Student: A tyrosine on one of the target's strands meets several nanobody side chains at once. What surrounds it? The target is the large ribosomal subunit protein uL18.

Target sequence: MAAKRLTGRLRRKRRVRQKVQGTEGRPRLTVYRSLNHIYAQVINDRTGQTLAAASTLSKELQGKLKATGNSGAAQAVGELVAQKALERGIKKVVFDRNGFLYHGRIKKLAEAARQKGLEF

Starting nanobody: QVQLVESGGGMVQPGGSLRLSCAASGFTFSSYSISWVRRAPGKGPEWVSFISENGRFTSYADSVEGRFTISRDNAKNTLYLQMNSLKPEDTALYYCARENSSESRPGLFYWGQGTQVTVSS

Tutor: That is target Y32, numbering each chain sequentially rather than by an antibody scheme. With Y39 and Q41 it forms a strand surface covered by the binder's CDR2, while CDR3 meets the neighbouring target loop of S34, L35 and N36. All structures and outcomes here are computed, not measured, so real binding may differ.

Student: What does F57W do in the binder's CDR2?

Tutor: It ranks higher and becomes the best design so far. The phenylalanine rests against target V31, Y32, Y39 and Q41, and tryptophan keeps these while reaching T30. Its broader ring probably covers the strands more fully, although binder F109 loses contact with target L57.

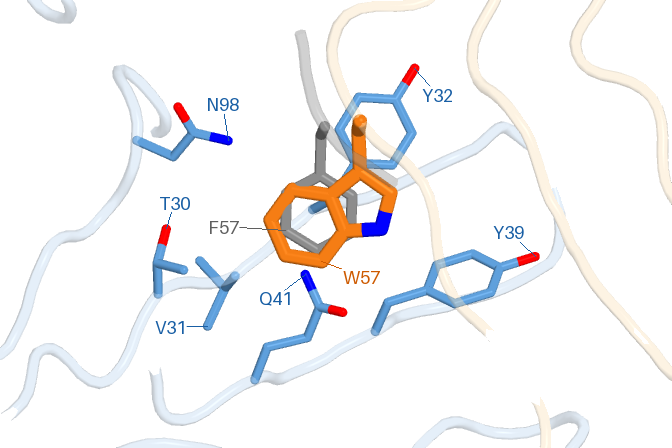
F57W, with the old side chain gray, the new one orange, and target residues including T30, Y32 and Y39 blue. Only one of the repeated predictions is pictured each time, with dashes for its possible hydrogen bonds; the text goes by what most predictions agree on, which may be fewer bonds.

Student: And S101F, in CDR3?

Tutor: Computed binding goes down, so serine stays. It only grazes target L35, and phenylalanine merely brushes L35 and N36. The large hydrophobic ring seems to find little to bury itself against.

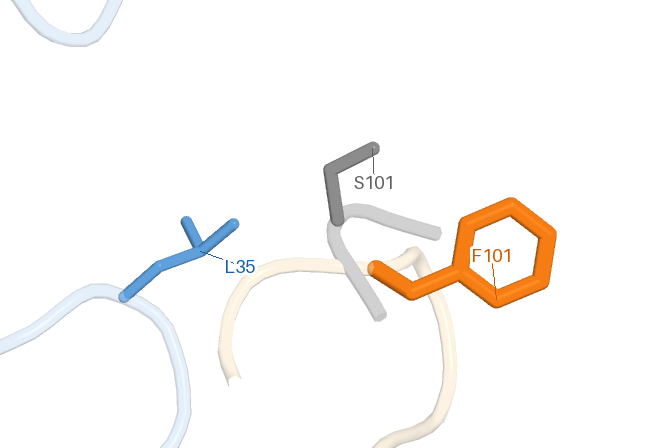
S101F beside target L35.

Student: How does W57V fare?

Tutor: It ranks far lower. Tryptophan spans the target strands from T30 to Q41, whereas with valine the binder has no reliable predicted placement. A short, branched side chain presumably cannot cover that surface.

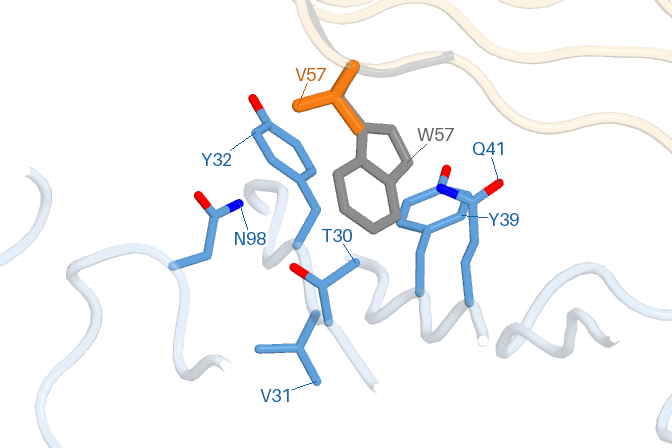
W57V laid onto the earlier pose, near target Y32, Y39 and Q41.

Student: What about W57M?

Tutor: This is a much poorer predicted binder too, with no trustworthy pose. Methionine is longer than valine and still hydrophobic, but it is flexible and has no ring. That suggests target Y32 and Y39 favor a flat aromatic partner.

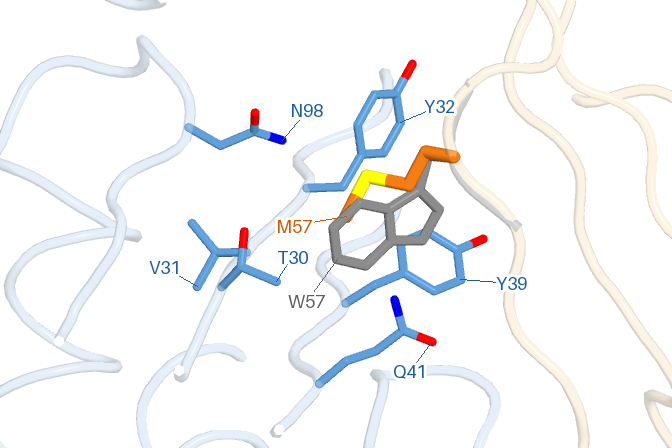
W57M superimposed on the earlier pose, by target V31, Y32 and Y39.

Student: What happens with E99W in CDR3?

Tutor: It scores far below the best design so far. The glutamate hydrogen-bonds to target S34 and lies against H37, while the variant cannot be placed with confidence. Tryptophan lacks the carboxylate's hydrogen-bond acceptors and may be too bulky for this loop.

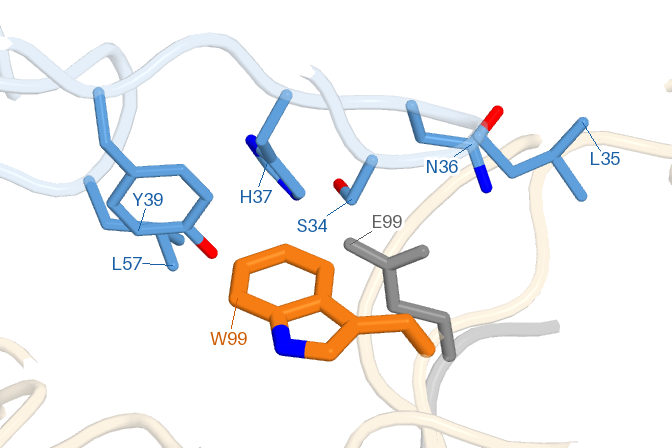
E99W on the earlier pose, with target S34, L35, N36 and H37.

Student: And S33H, in CDR1?

Tutor: Computed binding drops sharply. Serine just skims target S34. Histidine presses against target Y32 and S34, but binder F50 loses its own contact with S34. The added ring may disturb the existing packing, so a new contact need not be a gain.

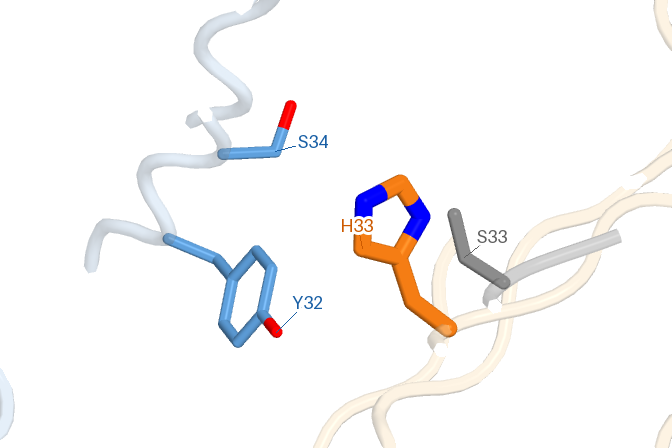
S33H next to target Y32 and S34.

Student: What does L108K do in CDR3?

Tutor: It is predicted to be helpful, and is carried forward with W57. Neither leucine nor lysine touches the target steadily, so the effect looks indirect. Binder E99 gains a hydrogen bond to target N36 and binder F109 regains target L57, while binder P106 leaves target T68. Lysine may suit an exposed position and let CDR3 settle differently.

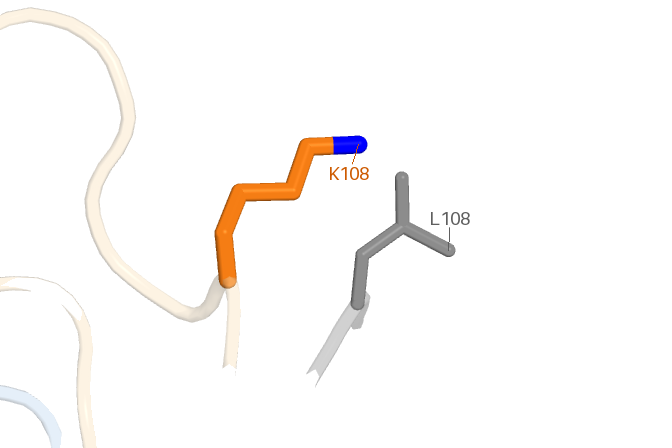
L108K, with no target residue close enough to be drawn.

Student: How about S101N?

Tutor: It ranks about the same, and serine is kept. Both small polar residues make only glancing contact with target L35. Binder N100 loses its backbone hydrogen bond to target N36, at no evident cost.

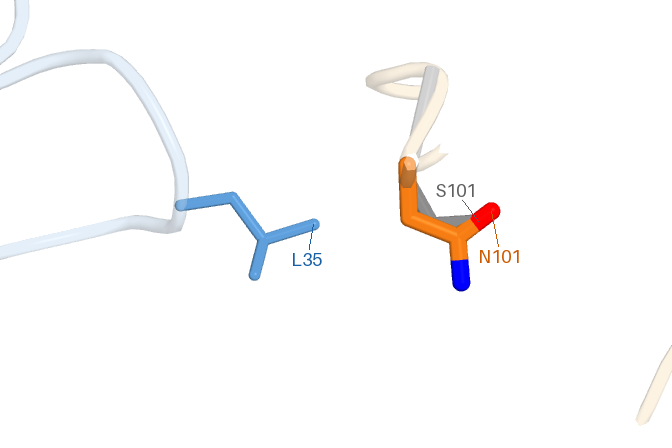
S101N alongside target L35.

Student: What if S33F in CDR1 comes with G107K in CDR3?

Tutor: The pair ranks far lower. Beforehand, binder S33 lightly touches target S34, and binder G107 skirts target N36, H37 and T68. Afterwards no dependable pose emerges. Either larger side chain could crowd the interface, and losing glycine could restrict the loop, but their effects cannot be separated.

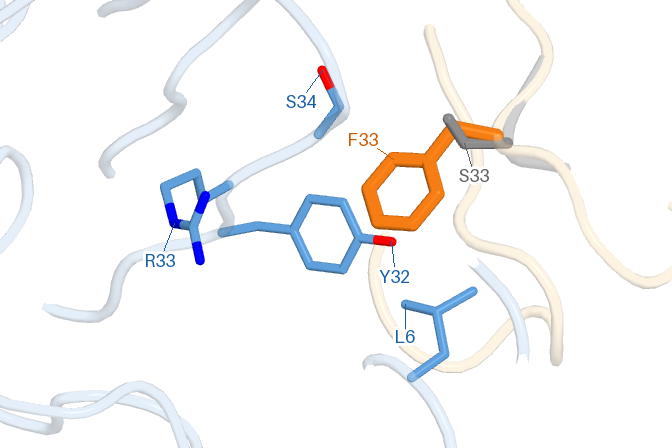
S33F overlaid on the earlier pose, near target Y32, R33 and S34.

Student: And E99V?

Tutor: It is predicted to be very harmful. The glutamate now hydrogen-bonds to target S34 and N36 and to the backbone of L35 and N36. Valine's side chain can make none of those bonds, and the binder's placement becomes uncertain. Since a small replacement fares badly as well as a large one, the lost polar chemistry is the likelier cause.

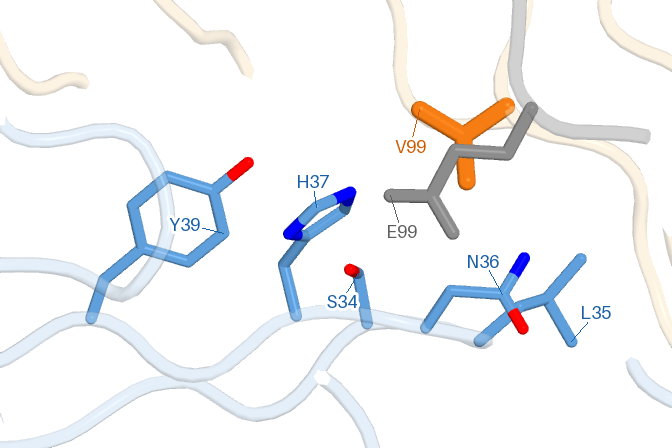
E99V set on the earlier pose, beside target S34, L35 and N36.

Student: What comes of E53W in CDR2 together with E99Y?

Tutor: Computed binding falls steeply. Binder E53 hydrogen-bonds to target Y32, and binder E99 to the target's S34 to N36 loop. With aromatics replacing both carboxylates, no convincing complex is predicted. The other substitutions at 99 suggest that E99Y could be enough, leaving the cost of E53W unknown.

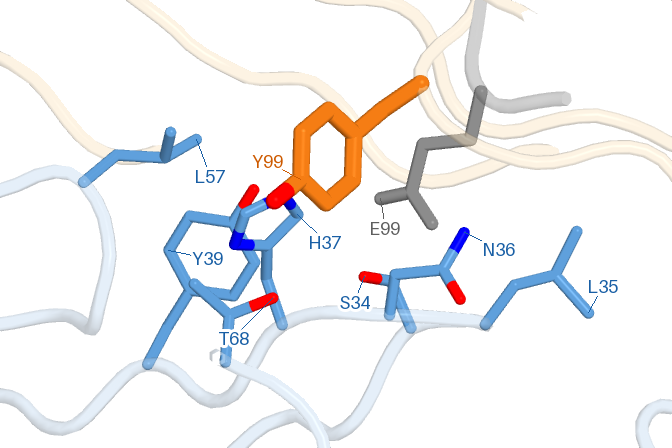
E99Y placed on the earlier pose, with target S34, N36 and H37.

Student: What about N100T with P106K, both in CDR3?

Tutor: This variant ranks far higher, and both substitutions join the best design so far. Threonine keeps the backbone hydrogen bond that asparagine makes to target N36. Proline only brushes N36, and the lysine replacing it has no steady partner. Elsewhere, binder K108 now leans on N36, while binder E99 loses target H37 and its bond to the L35 backbone. These contacts hardly explain so large a gain. CDR3 may adopt a more favorable shape, but neither substitution can take the credit alone.

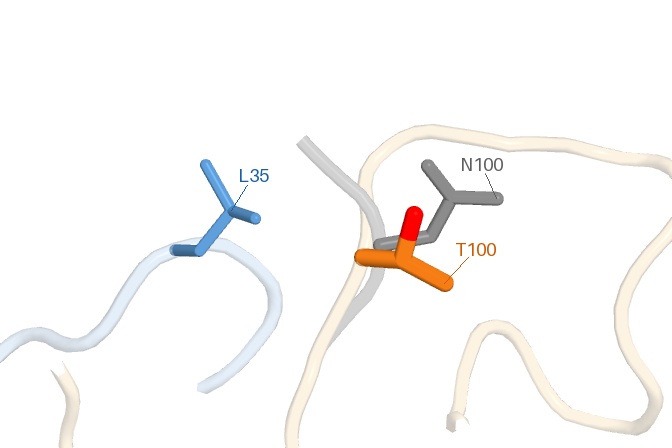
N100T near target L35.

Student: How does T100F compare?

Tutor: It scores far below the threonine version. The backbone hydrogen bond to target N36 disappears, and the ring scarcely reaches L35 and N36. Binder K108 also parts from N36, and framework W47 from target Y39, although binder E99 regains its bond to the L35 backbone. The bulky side chain probably shifts the loop, which would explain how it can cost a bond made by the backbone.

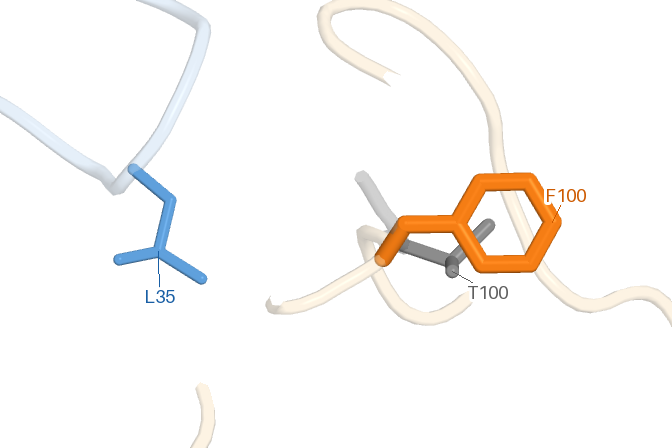
T100F shown with target L35.

Student: And W57S?

Tutor: It is a far poorer predicted binder, and its position on the target is unresolved. Small, polar serine presumably leaves bare much of what tryptophan covers at target T30, V31, Y32, Y39 and Q41.

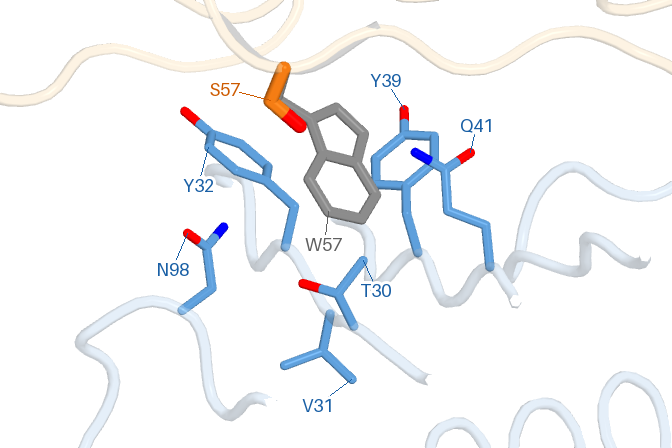
W57S laid over the earlier pose, facing target T30, Y32 and Y39.

Student: What does F50P do in CDR2?

Tutor: Computed binding goes down a long way. Phenylalanine sits against target Y32, S34 and Y39, and proline retains only Y39. The binder's W47, W57 and K108 lose target Y39, T30 and N36 respectively. New contacts, such as binder S33 with target Y32, do not compensate. Proline removes the aromatic ring and may also distort the backbone.

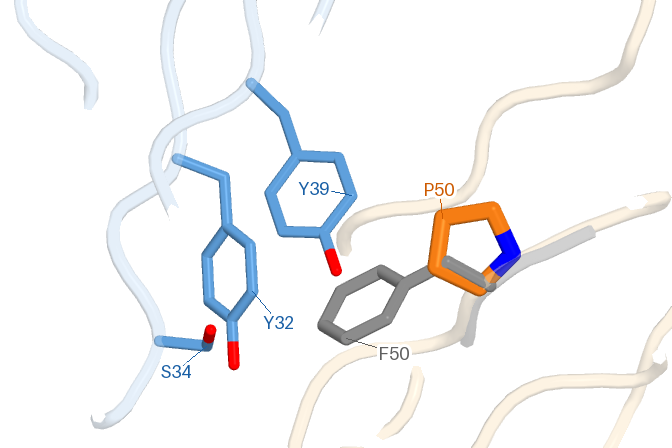
F50P among target Y32, S34 and Y39.

Student: And F50H combined with E53G?

Tutor: That variant ranks much lower, with no credible pose. Histidine puts a smaller, more polar ring where phenylalanine meets target Y32 and Y39, and glycine removes the side chain that hydrogen-bonds to Y32. Either or both could be responsible.

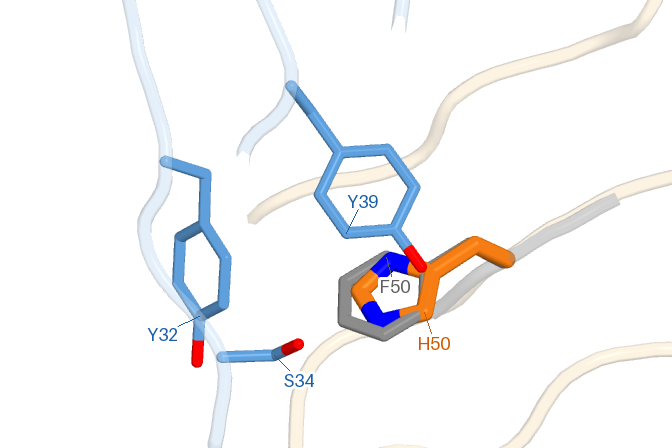
F50H mapped onto the earlier pose, by target Y32, S34 and Y39.

Student: What happens with T58L in CDR2 plus K108S in CDR3?

Tutor: Together they score below the best design so far. Leucine preserves the backbone hydrogen bond from position 58 to target Q41, but serine gives up the lysine's contact with target N36. Binder E99 recovers its bond to the target L35 backbone. The lost lysine contact is a plausible cause, though a cost from leucine cannot be excluded.

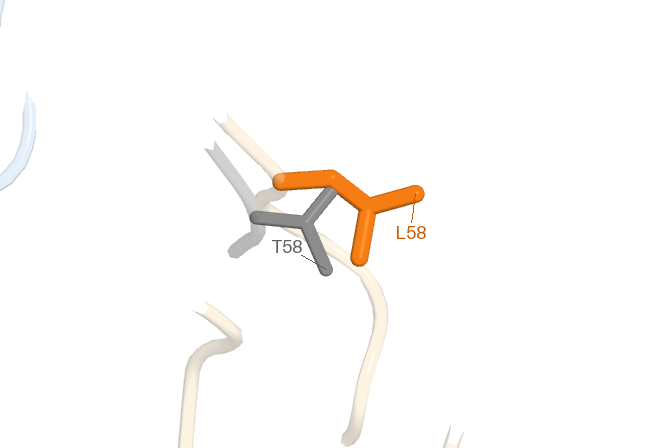
T58L, with no target residue near enough to appear.

Student: How does W57L fare?

Tutor: It is predicted to be strongly harmful. The tryptophan's broad contact around target Y32 and Y39 gives way to a complex with no reliable arrangement. As with valine and methionine, hydrophobicity without an aromatic face appears insufficient.

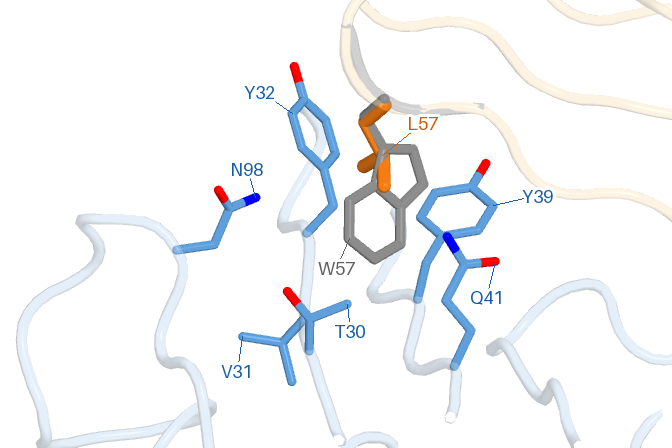
W57L aligned on the earlier pose, near target Y32, Y39 and Q41.

Student: Which design ranks highest overall?

Tutor: The one carrying F57W, N100T, P106K and L108K. It is a far better predicted binder than the start, and its interface is modelled with confidence.

Final nanobody: QVQLVESGGGMVQPGGSLRLSCAASGFTFSSYSISWVRRAPGKGPEWVSFISENGRWTSYADSVEGRFTISRDNAKNTLYLQMNSLKPEDTALYYCARETSSESRKGKFYWGQGTQVTVSS

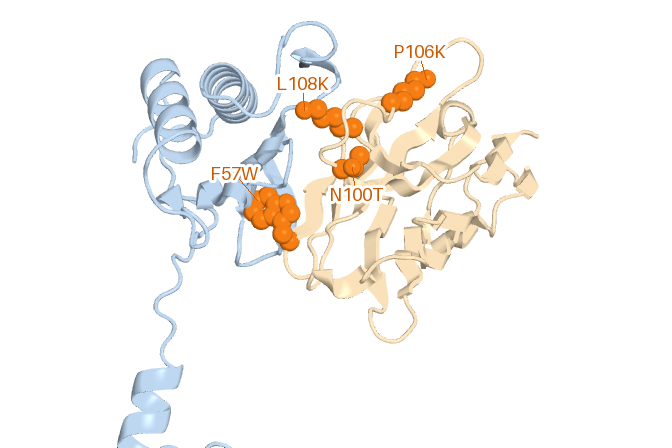
The whole final complex, with the target pale blue, the binder pale orange and the side chains that differ from the start as orange spheres.

Student: So what does this target want from a binder?

Tutor: The predictions favor aromatic cover over the strands bearing target Y32 and Y39, supplied by tryptophan at binder position 57, phenylalanine at 50 and framework W47. Around these, binder E53 hydrogen-bonds to target Y32, and the backbone of binder T58 to target Q41.

At the target's S34 to N36 loop they favor polar partners: glutamate at binder position 99 to accept hydrogen bonds, a backbone bond from 100, and lysine at 108 lying against N36. Threonine at 100 and lysine at 106 are favored as a pair.

They argue against giving the binder non-aromatic residues at 57, proline at 50, hydrophobic replacements for E99, or bulky rings at 33, 100 and 101.